The target is a chemotaxis protein from Sphingomonadaceae, possibly a single domain of it: MSELDPLAAPLQAALAAELRDIRGLLERLELVLVGDAHFAANYLHELQAFDLVAQHVDEIARVLDRLSSRMTAHAAIEPVRLGAVQDGLRRALAQAG

The starting binder is a nanobody, numbered sequentially along its chain: EVQLVESGGGVVQPGGSLRLSCAASGSISSYSVVAWYRQAPGKQRELVALIMRRGASNSADSVKGRFTISRVNAKDTVYLQMNSLRPEDTALYYCYMSRVFDFEEDEYWGQGTLVTVSS

Predicted structure:
């Protein structure tokens, strides 16, 4: 009895692609906000938060790509650079096992 | 933490050019916002130019078209190219970097480099 779903890898790749589309929309919005001199001068904190959201989206997409390439779950999360994301993913794996 | 050291300031004639550099003691690739601020005597510190991690950039209206910010993450260095300098550009110029790390804000300021535009 196989515990692996043969559709999991293509689904993971498709989800990563959707997340990259979302990151692209965020990137275009960032350009608009930075290009507004009033916003750039007065809402620096919000620009930082916006960039953090984009980073989370990108990290999750990269994990999905690694999983779709048949890396183990622990190996797939090891390259994650955002510590809070990595720790959350590690906790999820520990709870499952 | 990260220390920022500015250089490139000095005395220049009106219409001249300077390039300010800001060397970081650690990696700058993780910083969401990298910027230059300036403070003239008796005035509040003001944003001069900023550049985001992903490359989106802008500059203050007072310097638009004359100043260009860039960041070279591989060198952990930020630049401000200042052209067509005017006496009103005289100020102490500060390098600034900030990020949100694990939902906590880190921000760092350099000590400043003086730019004097005079005949």
């Amino acid at each position: 009895m196989s515990e692996l779903d043969p559709l999991a890898a293509p689904l993971q790749a498709a989800l990563a692609a959707e997340l990259r589309d979302i990151r692209g929309l965020l990137e275009r919005l960032e350009l608009v906000l930075v290009g507004d001199a009033h916003f750039a001068a007065n809402y620096l904190h919000e620009l930082q938060a916006f960039d953090l959201v984009a980073q989370h989206v990108d990290e999750i997409a990269r994990v999905l790509d690694r999983l779709s390439s048949r890396m183990t779950a622990h190996a797939a999360i090891e390259p994650v650079r955002l510590g809070a994301v990595q720790d959350g993913l590690r906790r999820a794996l520990a709870q499952a096992g | 933490e990260v220390q920022l050291v500015e250089s490139g300031g000095g005395v220049v004639q009106p219409g001249g050019s300077l390039r300010l550099s800001c060397a970081a003691s650690g990696s700058i690739s993780s910083y969401s916002v990298v910027a230059w601020y300036r403070q003239a005597p008796g005035k509040q510190r003001e944003l001069v130019a900023l550049i985001m991690r992903r490359g989106a950039s802008n500059s203050a209206d007072s310097v638009k078209g004359r100043f260009t910010i860039s960041r070279v993450n591989a060198k952990d260095t930020v630049y401000l190219q200042m052209n067509s300098l005017r006496p009103e550009d005289t100020a102490l110029y500060y390098c600034y970097m900030s990020r949100v790390f694990d939902f906590e804000e880190d921000e760092y300021w350099g000590q400043g480099t003086l730019v004097t535009v005079s005949s």

All structures and outcomes described here are model predictions, untested by experiment.

Q: The binder's R53, in CDR2, forms a salt bridge with target D51 and a hydrogen bond with target Q55. What does R53G do?

A: The swap is predicted to be neutral, so the starting nanobody remains the working design. Glycine makes no lasting contact, and binder S32 loses its hydrogen bond to D51. New contacts from CDR3 to target Q55, L82 and G83 may compensate.

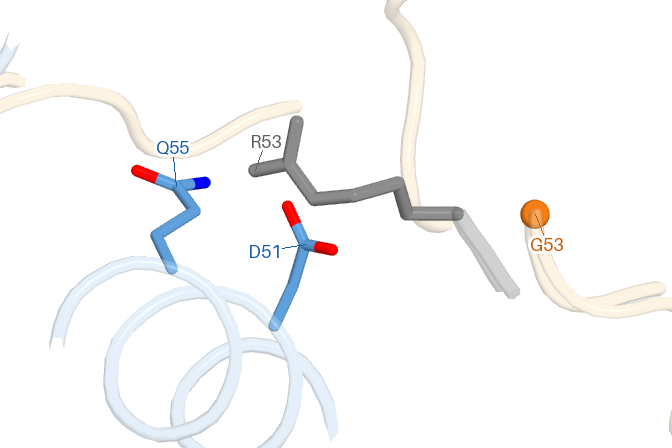
R53G is shown with the old side chain in gray, the new residue in orange, and target D51 and Q55 in blue. Throughout, dashed lines are the polar contacts of just the one model drawn; the description keeps to bonds found in a majority of the models.

Q: Binder Y31, in CDR1, has no lasting contact with the target. How does Y31M fare?

A: It comes out ahead in the prediction and becomes the working design. Methionine makes no stable contact either, so any benefit is probably indirect. A few contacts fade elsewhere, while binder F101 settles against target L82, and binder V100 and D102 gain hydrogen bonds. Similar shifts accompany R53G, however, so they do not fully explain the gain.

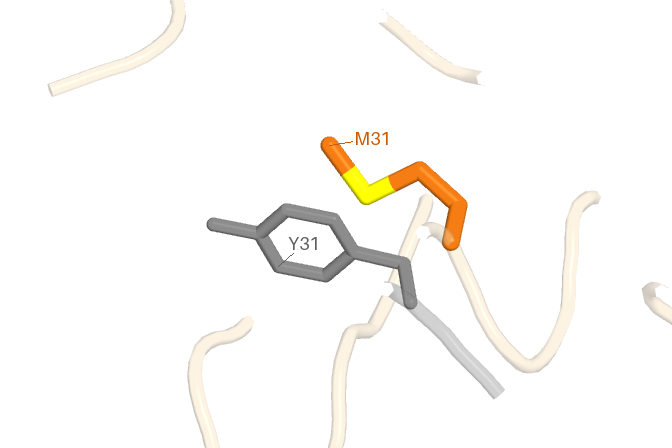
Y31M is shown with no target residue near enough to draw.

Q: In CDR3, binder F103 rests against target L52 and H56, while E104 has no regular partner. What happens with F103Y and E104V together?

A: The pair is predicted to be beneficial, and both are kept. Y103 retains the ring's packing, reaches target A84 and hydrogen-bonds to H56, while V104 stays unengaged. The added hydroxyl may help, as may shedding a negative charge, but this candidate cannot separate the two.

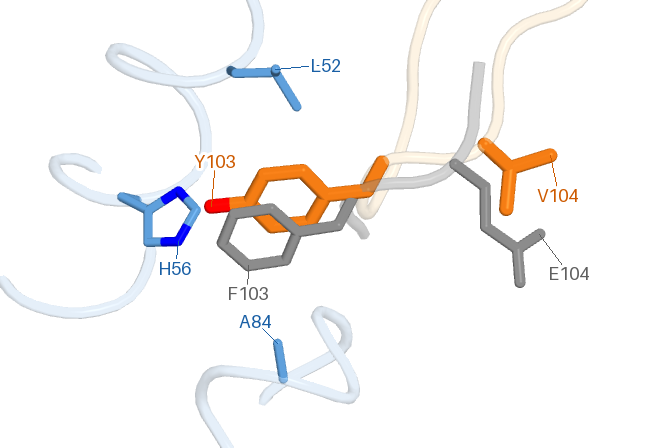
F103Y and E104V are shown with target L52, H56 and A84.

Q: Binder S32, in CDR1, touches target Q48 and hydrogen-bonds to D51. Binder D102, in CDR3, touches target L82 and bonds to Q55 and the backbone of G83 and A84. What about S32V with D102T?

A: This candidate comes out far behind in the prediction and is dropped. Valine keeps the packing but cannot bond to D51, and threonine only grazes A84. Aspartate suits the exposed backbone amides at the start of a helix, so its removal is a plausible cost, though either swap could be responsible.

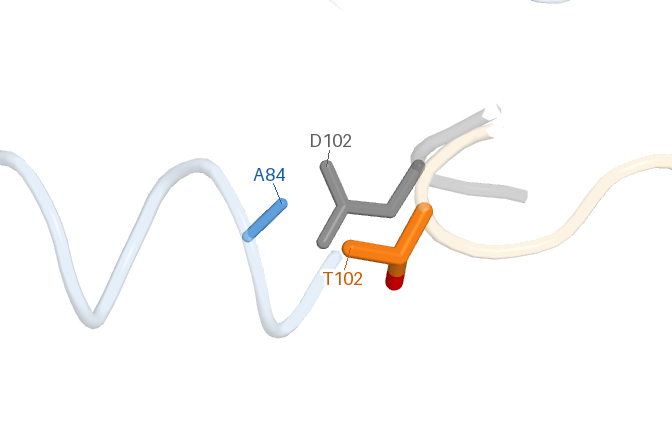
D102T is shown near target A84, with the old binder laid onto the new pose.

Q: Binder R54, in CDR2, forms salt bridges with target E30 and D51 and lies against E27 and F50, close to the target's positive R23. What comes of R54K?

A: The prediction is neutral, and arginine stays. Lysine trades those contacts for a salt bridge with E27, suggesting that one cation serves about as well as another in this patch of mixed charge.

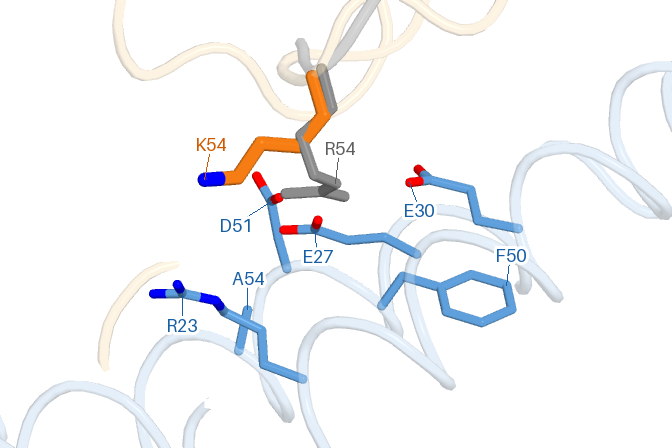
R54K is shown among target R23, E27, E30, F50 and D51.

Q: Binder E105, in CDR3, touches target H45 and hydrogen-bonds to it. How does E105Y compare?

A: Tyrosine comes out ahead in the prediction and joins the working design. It lies against both H45 and target Q48, and its broad ring probably offers more than the lost hydrogen bond, for which water would compete.

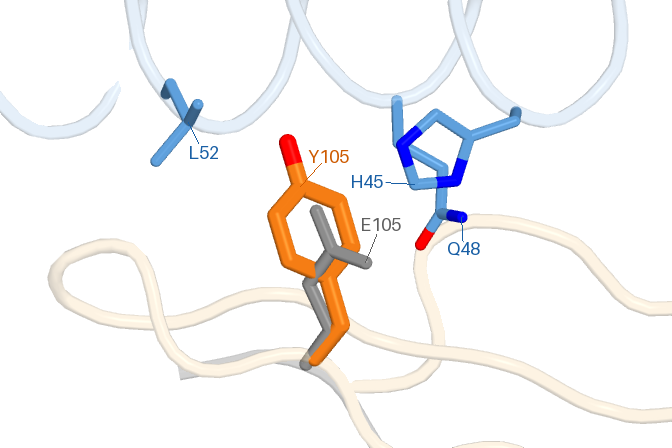
E105Y is shown beside target H45, Q48 and L52.

Q: In CDR3, binder R99 just brushes target Q48, while Y103 covers target L52 and bonds to H56. What follows from R99L plus Y103A?

A: Together they are predicted to be deleterious, and neither is kept. Neither new residue holds a contact with the target. Losing the aromatic ring seems the likelier cause, since alanine is too short to fill its place, but a cost from R99L cannot be excluded.

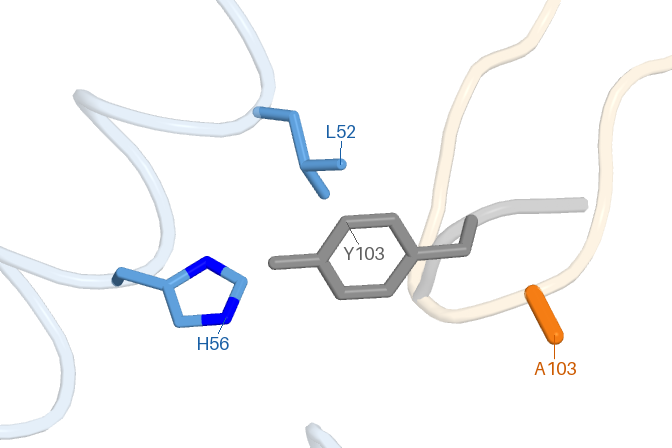
Y103A is shown with target L52 and H56.

Q: In the working design, binder R53 still pairs with target D51. What is the effect of R53K?

A: The candidate comes out about level in the prediction, so R53 remains. Lysine forms the same salt bridge. Given the earlier result with glycine, this side chain appears to matter little.

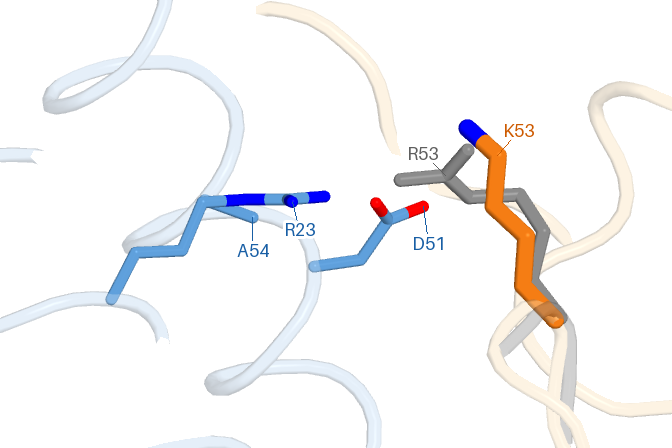
R53K is shown near target R23, D51 and A54.

Q: Binder R54 bridges to target E30 and D51. Binder V100, in CDR3, sits against target Q48 and L52, with its backbone bonded to Q55. How do R54Y and V100L fare together?

A: They are predicted to be strongly deleterious and are discarded. Y54 replaces the salt bridges with hydrogen bonds to target R23 and D51, while L100 keeps valine's contacts. The binder's framework L47 also parts from target L44. Either new shape may fit poorly, but the contacts do not clearly explain so large a drop.

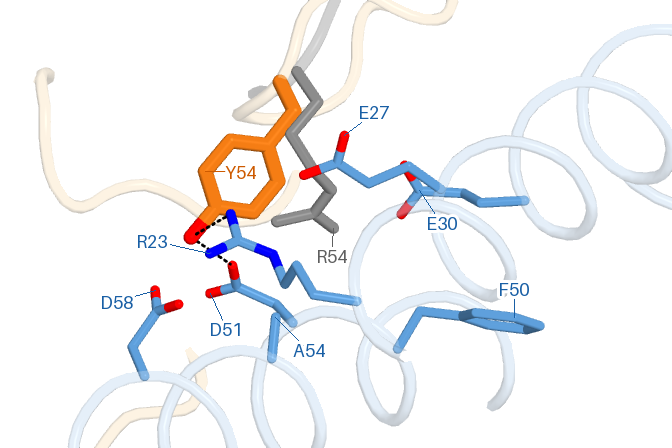
R54Y is shown among target R23, E27, E30, F50 and D51.

Q: Binder S98, in CDR3, hydrogen-bonds to target Q48. What does S98G change?

A: It is predicted to be neutral, and the working design stands. Glycine only skims Q48, which suggests that the serine's bond contributes little overall.

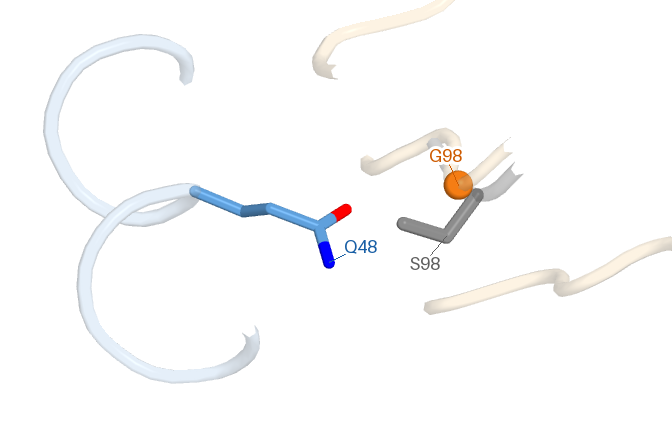
S98G is shown beside target Q48.

Q: In CDR3, binder F101 lies against target Q55, R81 and L82, and Y105 against target H45 and Q48. Where do F101L and Y105E leave the design?

A: It comes out far behind in the prediction, so both rings stay. L101 has no lasting contact, and the backbone bonds from binder V100 and D102 to Q55 disappear. E105 regains its bond to H45 and touches Q48. Undoing the favorable E105Y probably accounts for part of the drop, and losing the phenylalanine may add to it.

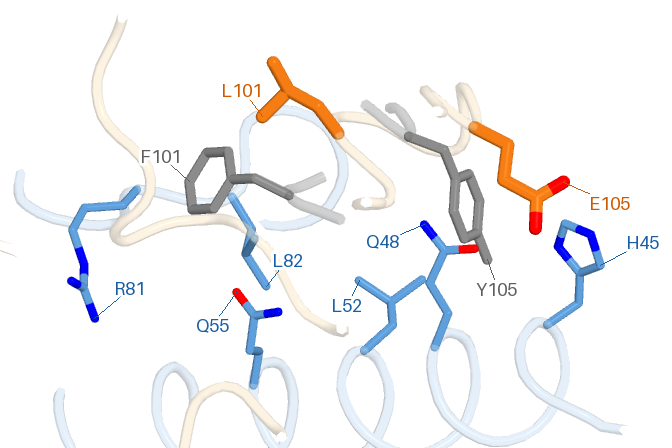
F101L and Y105E are shown with target H45, Q48, L52, Q55, R81 and L82.

Q: Binder S30, in CDR1, makes only glancing contact with target D51. What about S30V?

A: This swap is predicted to be neutral and is not retained. Valine finds no stable partner, as might be expected at the rim of the interface.

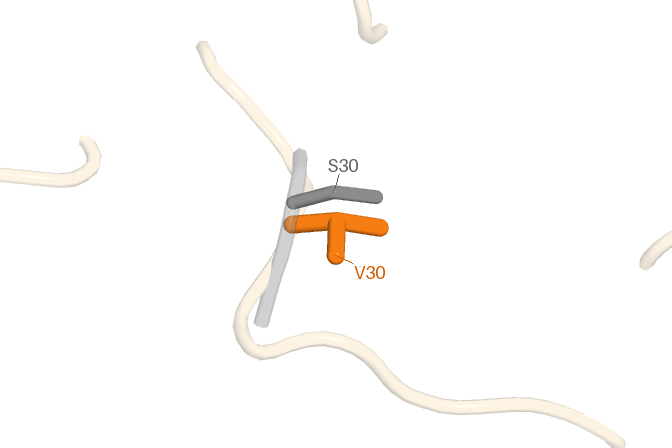
S30V is shown with no target residue within drawing distance.

Q: Binder S57, in CDR2, lightly brushes target V34. How does S57A do?

A: It finishes about even in the prediction, leaving serine in place. Alanine brushes V34 just as lightly, so the hydroxyl seems dispensable.

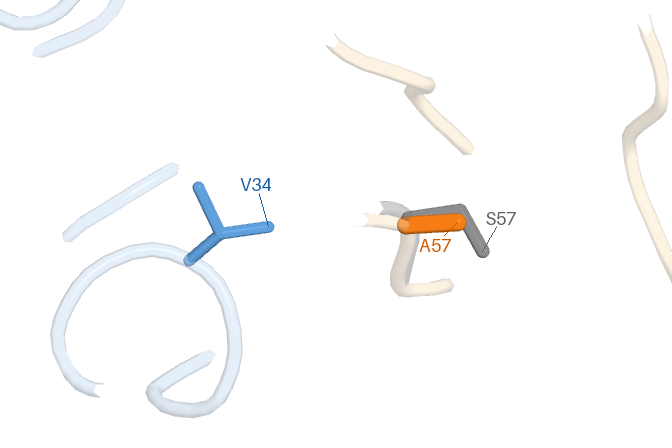
S57A is shown next to target V34.

Q: Binder R54 pairs with target E30 and D51 near R23, and binder S98 bonds to target Q48. What happens when R54S is combined with S98G?

A: The candidate comes out ahead in the prediction, and both swaps enter the working design. S54 hydrogen-bonds to E30, while G98 only skims Q48. Because S98G alone is neutral, R54S is the likely source of the gain, although the two could cooperate. Serine may suit the site by keeping a polar link without placing a bulky cation beside R23.

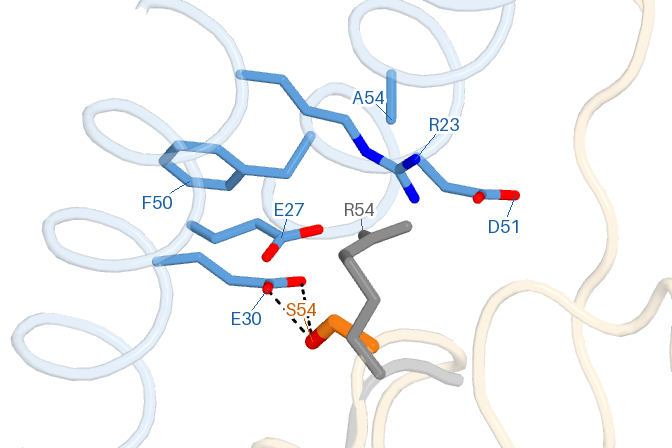
R54S is shown among target R23, E27, E30, F50 and D51.

Q: Binder L50, in CDR2, rests on target A40 and L44. What does L50M bring?

A: The swap is predicted to be neutral, and leucine stays. Methionine keeps both contacts and reaches target V34, but binder M52 loses its own contact with V34, so the changes may cancel.

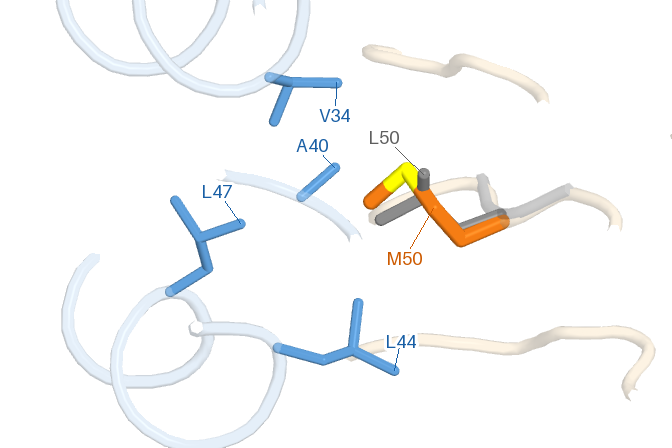
L50M is shown with target V34, A40, L44 and L47.

Q: Binder S54 now hydrogen-bonds to target E30. How does S54G compare?

A: Glycine comes out behind in the prediction, so serine is retained. G54 scarcely reaches E30. Being small and uncharged is apparently not enough here: the hydroxyl's bond probably counts, and glycine may also loosen the loop.

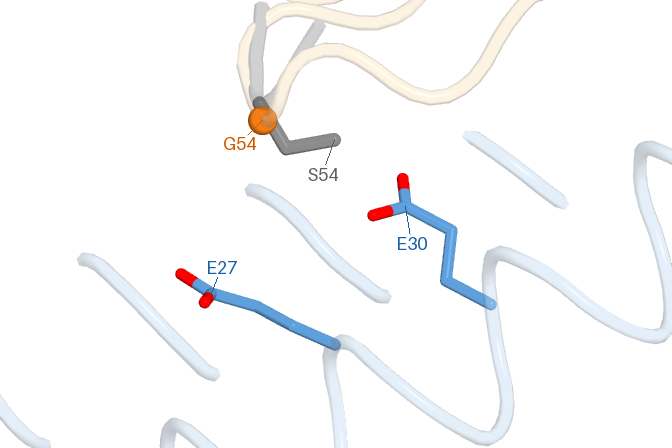
S54G is shown beside target E27 and E30.

The best design overall carries Y31M, R54S, S98G, F103Y, E104V and E105Y. It comes out far ahead of the starting nanobody in the prediction, with a confidently modelled interface.

Its sequence is: EVQLVESGGGVVQPGGSLRLSCAASGSISSMSVVAWYRQAPGKQRELVALIMRSGASNSADSVKGRFTISRVNAKDTVYLQMNSLRPEDTALYYCYMGRVFDYVYDEYWGQGTLVTVSS

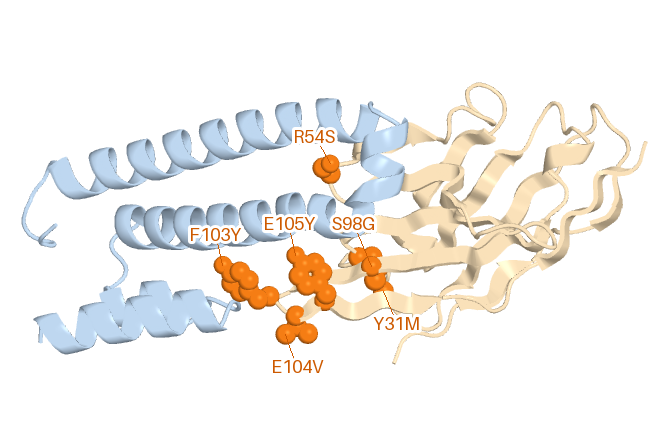
The final complex is shown with the target in pale blue, the binder in pale orange, and the side chains that differ from the start as orange spheres.

Against this target, the predictions favor a CDR3 rich in aromatic rings, with F101 against target R81 and L82, Y103 against target L52 and H56, and Y105 against target H45 and Q48. They also favor short polar side chains with definite partners: binder S54 with target E30, and probably S32 with target D51 and D102 with the target backbone at G83 and A84. The evidence for binder positions 32, 101, 102 and 103 comes only from paired swaps.

Around these, binder V100 meets target Q48 and L52, and either leucine or methionine at position 50 covers target A40 and L44. Binder V33, L47, M52, A56, N58 and Y96 complete the modelled interface, though no candidate varies them. Binder positions 30, 53, 57 and 98 tolerate the swaps tried, and methionine is preferred to tyrosine at 31 despite making no lasting contact.

The predictions disfavor glycine in place of binder S54, R54Y combined with V100L, S32V combined with D102T, and the paired swaps that strip rings from CDR3. They give little reason to pursue salt bridges from CDR2, where a small, uncharged hydrogen-bond donor at position 54 appears to suit the target's mixed charges better.